Designing a minibinder against a Salinispora nuclear transport factor 2 family protein

A tryptophan sits on a strand in the middle of this binding site, with proline-containing loops and a helix nearby. It belongs to our target, a nuclear transport factor 2 family protein from Salinispora.

The target sequence: METLENADAENFAKLLREDVRVTMPPDPLWIVGRDVFVAVLVAQFDPASPAYFGTWRALPAHANGQPAIAGYVRRPGEAIYRPQVLNVFRIDEGMIAEITAFSPEVFASFNLPDSL

The starting design, a helical minibinder of 94 residues: SKVERMMEVFEEFIGKLGKDKNAKKFYKKLLDLIEKHDDDEDKKSALATAVTLMLGYLERKGDFELLEEFIRRMREEDPEFIELAIRKMRRIFN

A model of the two together, with the target as the first chain:
């Protein structure tokens, strides 16, 4: 079983521009700033946090010529990993400047599995 | 300002989370990070993140009385803001 941990969050944080912005189309701006994003990300992986979702698995992807990661979550007590988010990254000068977080219904359009 | 009043409401409800030290620590950290933004729009966006996560936490905890009071208090300040946060919470925590 592949899981993501706080160390993965810290390594990912090194790729983020300080002023990174995260959107969740069609909704408005979701997260502003690297420090806020990292705090949320760490909390999502920590079973003791109020924002814990379960264990995570990721598949690499590409969307609109941009690198992406398809995130899947298995809730405690469940057997399968369900689609959670397709994060698409805009790279600027070697750093992630924007993240677009698409909802799970787009997974089929990108030929991503509907479970893991 | 409106966003500052909403941040005061948020801080009040951190105090109402009982003995969950991990939750209090996390939400206080978010509030501290939000206060560092210079721009009220950036503060409001970051606060929307925090409120969204609080809604999800309270709903999963089953503390529906506190959840409803939190929603009511935020709705008094900005109805559109809280409705957006509720929609994001349902999207993220489902």
């Amino acid at each position: 079983m592949e899981t993501l941990e706080n160390a993965d969050a810290e390594n990912f944080a090194k790729l983020l521009r300080e002023d990174v912005r995260v959107t969740m189309p069609p909704d408005p701006l979701w997260i502003v700033g690297r420090d806020v994003f990292v705090a949320v990300l760490v909390a999502q992986f920590d079973p003791a946090s109020p924002a814990y979702f379960g264990t995570w698995r990721a598949l690499p992807a590409h969307a609109n010529g941009q690198p992406a990661i398809a995130g899947y979550v298995r809730r405690p007590g469940e057997a399968i990993y369900r689609p959670q988010v397709l994060n698409v990254f805009r790279i600027d000068e070697g750093m992630i400047a924007e993240i677009t977080a698409f909802s799970p219904e787009v997974f089929a359009s990108f030929n991503l599995p509907d479970s893991l | 300002s409106k966003v500052e009043r909403m941040m005061e409401v948020f801080e009040e409800f951190i105090g109402k989370l009982g003995k969950d030290k991990n939750a209090k620590k996390f939400y206080k950290k978010l509030l501290d990070l939000i206060e560092k933004h210079d721009d009220d729009e950036d503060k409001k966006s970051a606060l929307a993140t925090a409120v969204t996560l609080m809604l999800g936490y309270l709903e999963r905890k089953g503390d529906f009385e506190l959840l409803e009071e939190f929603i009511r208090r935020m709705r008094e300040e900005d109805p559109e803001f809280i409705e957006l946060a509720i929609r994001k919470m349902r999207r993220i925590f489902n």

Every structure and every verdict on binding here comes from computation, not from experiment.

At the outset, the binder's helix 3 lies across that tryptophan, Trp30. Helix 2 meets the target's helix and its Pro50, while helix 5 follows the target loop from Met24 to Pro28. Each round makes one or two swaps in the best design so far, the incumbent, and is judged against it.

We begin with K88E in helix 5, and computed binding stays about level. The binder's Lys88 rests against target Asp27 and hydrogen-bonds to the backbone of Pro28. Glutamate gives up that bond and brings a like charge close to Asp27, but gains contact with target Trp30, which may compensate. We keep the starting design.

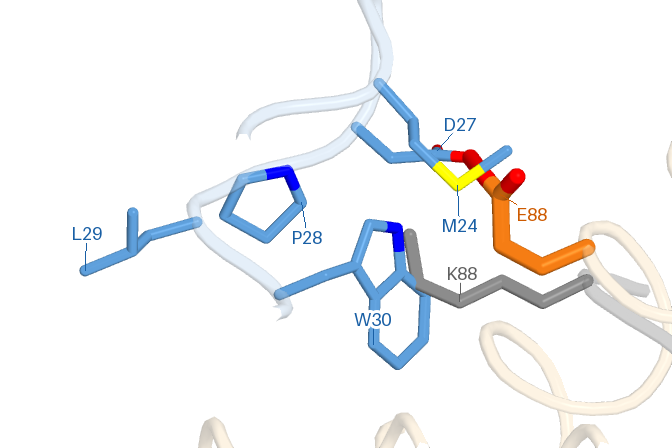
K88E, with the old side chain in gray, the new one in orange, and target residues including Asp27, Pro28 and Trp30 in blue. The close-ups each come from a single predicted structure, whose polar contacts are dashed; the discussion ignores those that don't recur across predictions.

Round two pairs A23L in helix 2 with K88R, and comes out far behind in the prediction. Arg88 keeps the bond to target Pro28 and touches Trp30. Leu23 still meets target Pro50, but the binder's Asn22 leaves target Ala48, and its Leu53 shifts from target Trp30 and Val40 to Ala51. The larger leucine may be wedging the surfaces apart, though we cannot separate the swaps.

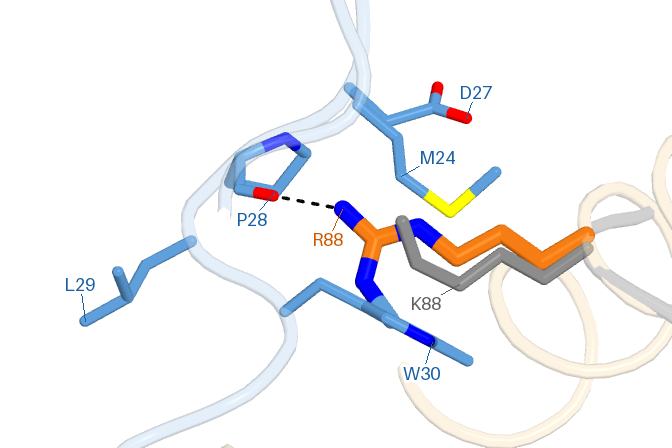
K88R beside target Asp27, Pro28, Leu29 and Trp30.

Next comes R60E in helix 3, which leaves predicted binding essentially unchanged. The arginine donates hydrogen bonds to the target backbone at Pro50 and Tyr52, whereas glutamate finds no lasting partner. Those bonds apparently contribute little on balance.

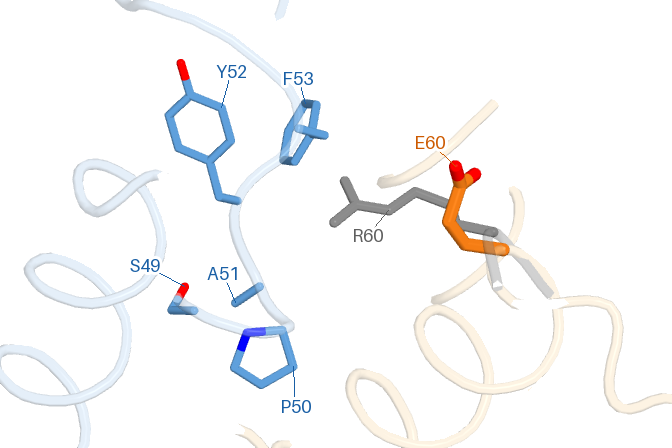
R60E near the target loop from Ser49 to Phe53.

Round four combines F26V in helix 2 with R91L in helix 5, giving a poorer predicted binder. Valine retains target Pro50 but no longer reaches Ala43. The binder's Arg91 forms a salt bridge with target Asp27 and hydrogen-bonds to the backbone of Met24 and Pro25; leucine can do neither and only grazes the surface. Either loss could matter.

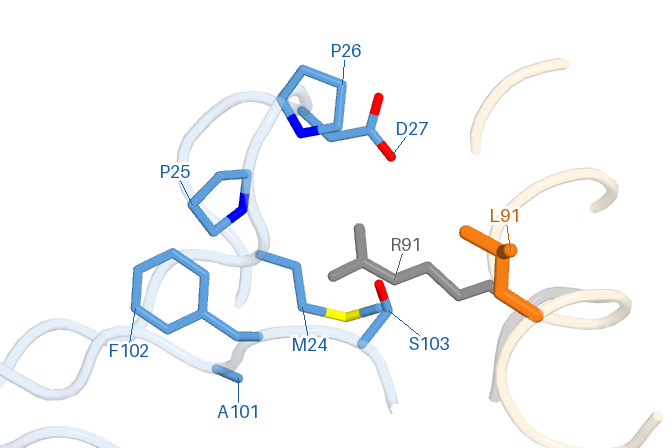
R91L among target residues including Met24, Pro25 and Asp27.

With L84M, also in helix 5, the prediction hardly moves. Leucine touches target Asp27 and Pro28, while methionine touches only Pro28. The binder's Arg91 also loses its salt bridge to Asp27, suggesting that this particular charge pair is dispensable.

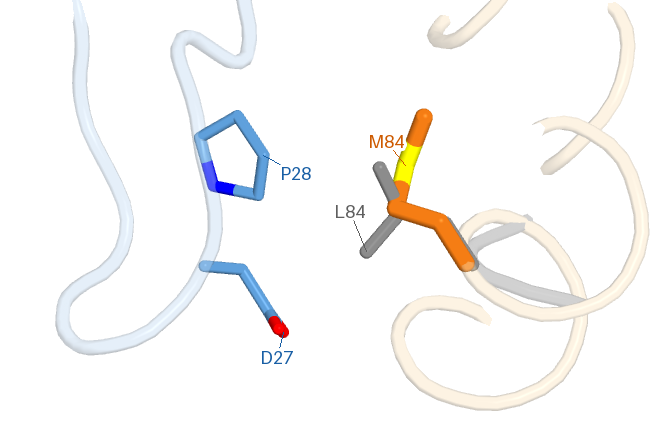
L84M next to target Asp27 and Pro28.

Round six tries T49W in helix 3, and computed binding goes down. The threonine does double duty, nestling against target Trp30 and Ile31 while hydrogen-bonding to the Trp30 backbone. The new tryptophan contacts target Met24 and Ile31 without that bond. The binder's Ser45 picks up a bond to Trp30, but its Thr52 comes away from that residue and its Asp42 loses a salt bridge to target Arg21. The big ring probably disturbs a close fit.

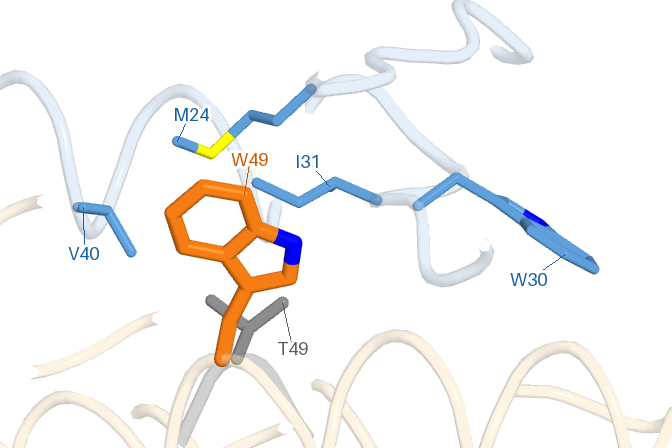
T49W with target Met24, Trp30, Ile31 and Val40.

Round seven brings M6L in helix 1 together with A48G in helix 3, and the pair comes out ahead in the prediction. Neither position has a persistent contact with the target, before or after, and some contacts elsewhere disappear, including the bond from binder Lys88 to target Pro28. The contacts do not explain the gain, and neither swap can claim it alone. Both go into the new incumbent.

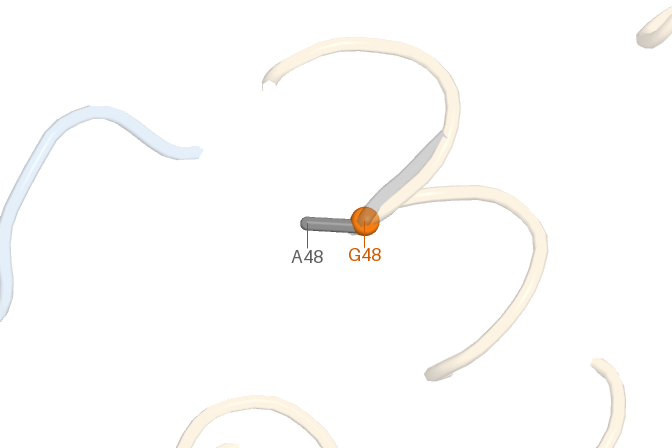
A48G, with no target residue close enough to be drawn.

On that background, R87I and R91Y in helix 5 are together predicted to diminish binding. Both arginines form salt bridges with target Asp27. Ile87 makes no stable contact, while Tyr91 stays against target Met24, touches Pro104 and hydrogen-bonds to Ser103. These contacts seem not to repay the loss of the charge pairs and of Arg91's bonds to the target backbone at Met24, Pro25 and Ala101.

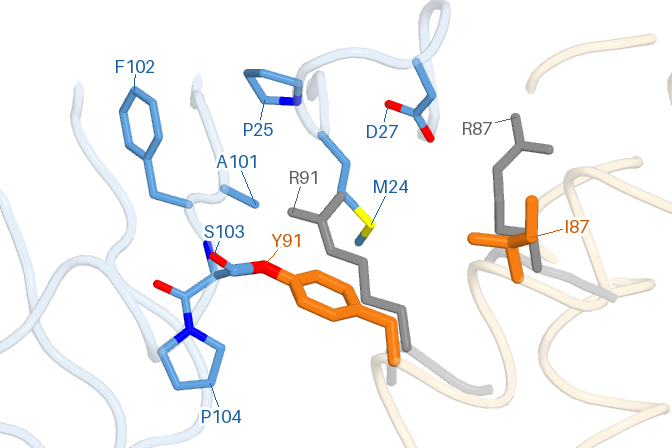
R91Y and R87I with target residues including Met24, Asp27, Ser103 and Pro104.

Round nine, K88L, is about even with the incumbent in the prediction. Here the lysine bonds to the backbone of target Leu29 and leans on Trp30, while leucine lies against Asp27 instead. Again a hydrogen bond from this position looks optional. The incumbent stands.

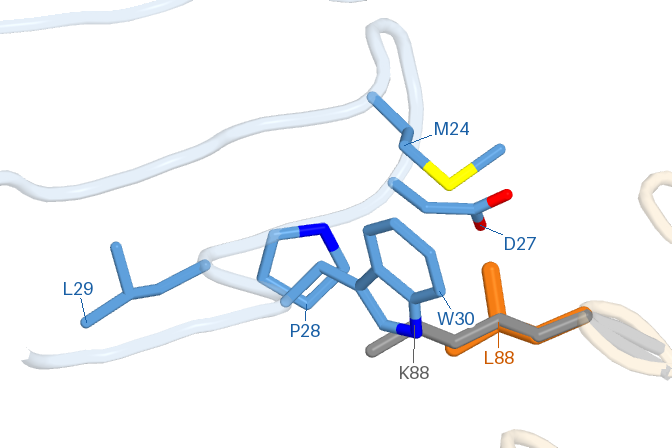
K88L alongside target Asp27, Leu29 and Trp30.

In round ten we make A46N in helix 3, and computed binding goes up. Alanine has no regular contact with the target. Asparagine reaches target Val32 and Val36 and hydrogen-bonds to the Val32 backbone, while the binder's His37 gains a bond to target Asp35. An amide suits the exposed backbone of a strand, and this one plausibly fills unused space as well. A46N joins the incumbent.

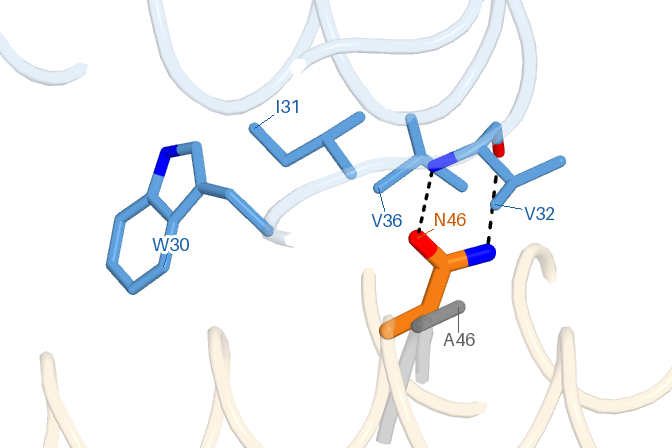
A46N with target Trp30, Ile31, Val32 and Val36.

Staying on helix 3, S45T with R60A makes no real difference to predicted binding. Serine touches only target Leu29, and threonine extends that contact through Trp30, Ile31 and Val32. Alanine gives up the arginine's bond to the target Pro50 backbone and its contact with Phe53. A gain may cancel a loss, although R60E already suggests that the loss is small. Neither swap is kept.

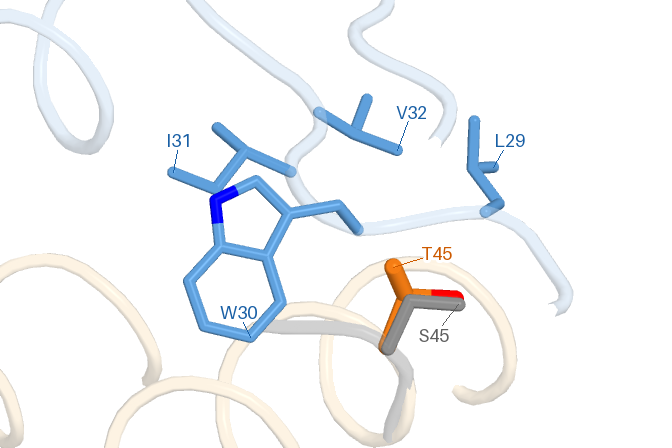
S45T along the target stretch from Leu29 to Val32.

Round twelve puts F26P in helix 2 and Y57F in helix 3, and the result is a much poorer predicted binder. Both positions still touch target Pro50, but proline loses Ala43. The binder's Asn22 and His37 also lose their hydrogen bonds to target Ala48 and Asp35, respectively. Proline lacks the backbone hydrogen a helix needs, so it is the likelier cause, though neither swap is tested alone.

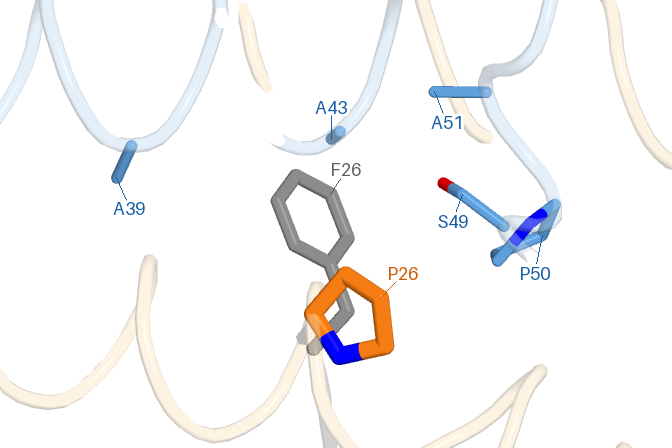
F26P near target Ala39, Ala43 and Pro50.

Now we reverse a charge in helix 3 with D42K, and computed binding holds steady. The aspartate's salt bridge to target Arg21 disappears, while lysine maintains contact with Val32. Salt bridges on a surface compete with water, which may be why this one is so easily spared. The incumbent retains Asp42.

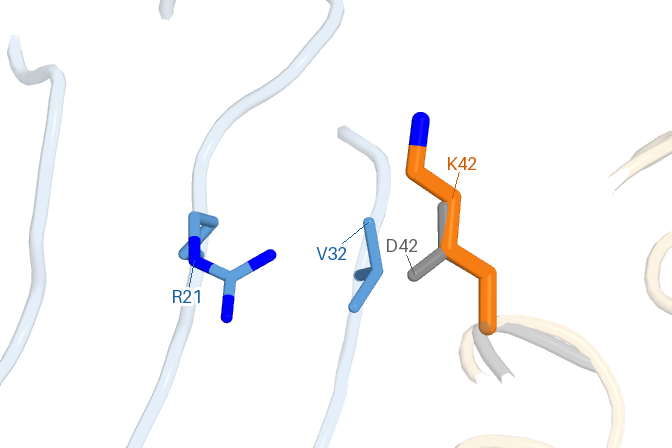
D42K beside target Arg21 and Val32.

Round fourteen repeats K88L, now with Asn46 in the binder, and the prediction is again a tie. Leucine preserves the lysine's contacts with target Asp27 and Trp30 and drops its bond to the Leu29 backbone. Nonpolar contact seems to serve about as well, and the swap is not carried forward.

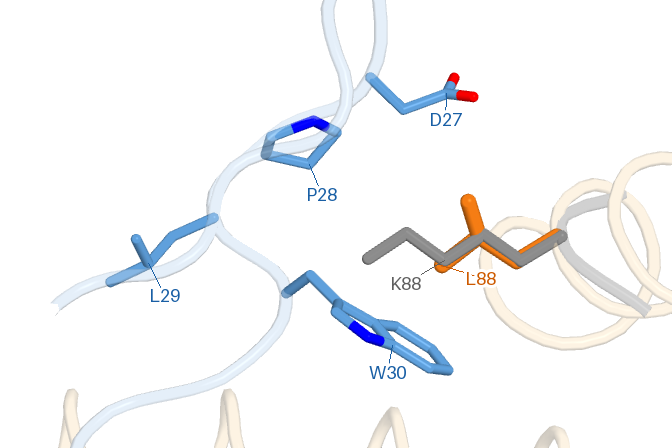
K88L with target Asp27, Pro28, Leu29 and Trp30.

Round fifteen, N46S, is predicted to diminish binding. Serine still hydrogen-bonds to the backbone of target Val32, but no longer fits snugly against Val32 and Val36. The binder's His37 also switches its bond from target Asp35 to the Val32 backbone. Having seen alanine, serine and asparagine here, we can infer that the hydrogen bond alone is not enough and that asparagine's reach matters.

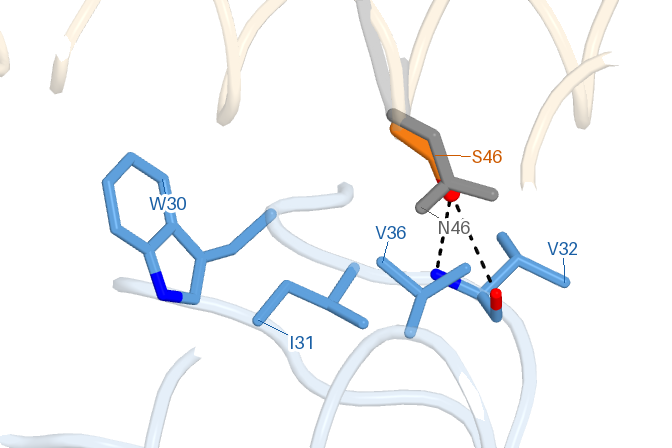
N46S near target Ile31, Val32 and Val36.

Back on helix 2, F26Y and Y27R together send computed binding sharply down. Both original rings lie against target Pro50. Afterward, Tyr26 touches only target Ala43, Arg27 has no settled partner, and the binder's Ala23 loses Pro50 too. Aromatic faces pair well with a proline ring, so dismantling this cluster is a likely explanation, whichever swap sets it off.

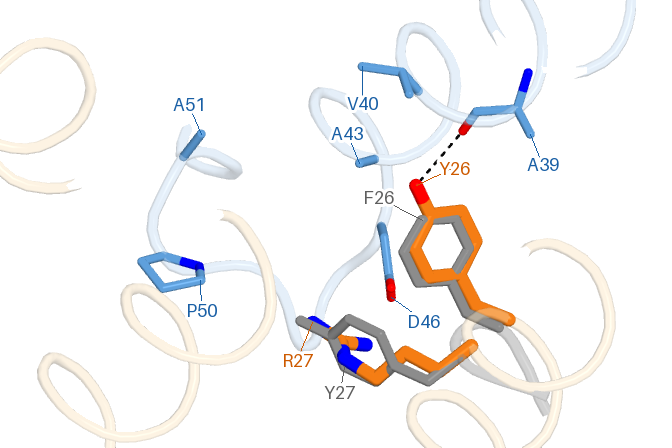
F26Y and Y27R with target residues including Ala43, Asp46 and Pro50.

Round seventeen places L33R farther along helix 2, with no appreciable change in predicted binding. Leucine contacts target Asp35 and Val36. Arginine lies against Asp35 and Ala39 and bonds to the Asp35 backbone, so its long stem may stand in for the leucine. The incumbent is unchanged.

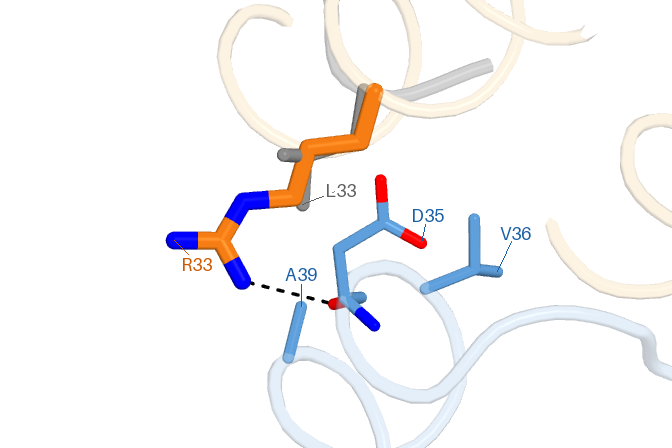
L33R against target Asp35, Val36 and Ala39.

The best design overall is therefore the one from round ten, carrying M6L, A46N and A48G. It is a far better predicted binder than the starting design, and its interface is modelled with confidence.

Its sequence: SKVERLMEVFEEFIGKLGKDKNAKKFYKKLLDLIEKHDDDEDKKSNLGTAVTLMLGYLERKGDFELLEEFIRRMREEDPEFIELAIRKMRRIFN

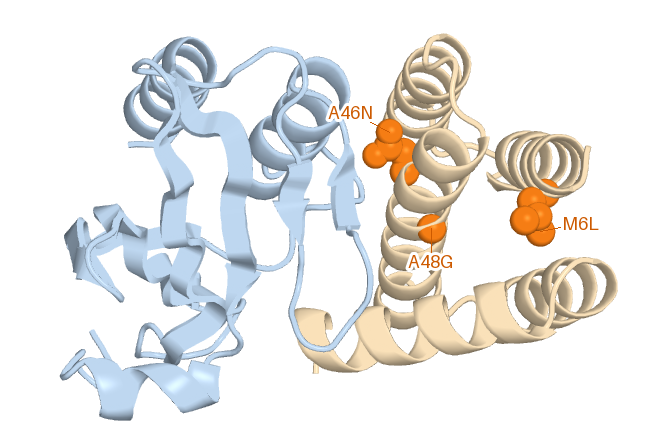
The whole final complex, with the target in pale blue, the binder in pale orange, and side chains that differ from the start as orange spheres.

So what does this target want? Along its Trp30 strand, the predictions favor modestly sized polar side chains that both fit closely and bond to the backbone: the binder's Thr49 at target Trp30, and Asn46 at target Val32. Tryptophan at 49 appears too large, and alanine or serine at 46 too small. The binder's Leu6 and Gly48 are favored as a pair, for reasons the contacts do not reveal.

Around target Pro50, the favored arrangement is a small Ala23 with aromatic Phe26 and Tyr27 on an intact binder helix. At the target loop from Met24 to Asp27, it is the binder's Arg87 and Arg91, which supply positive charge and, from Arg91, hydrogen bonds to the backbone. Both lessons rest on paired swaps. The binder's Ile92 and Phe93 also cover target Phe53, but are never varied.

Binder positions 33, 42, 60, 84 and 88 tolerate the single swaps tried, even when a hydrogen bond or salt bridge is lost. What the predictions warn against is crowding the strand, stripping the arginines from helix 5 and, above all, disturbing the residues that cradle the target's Pro50.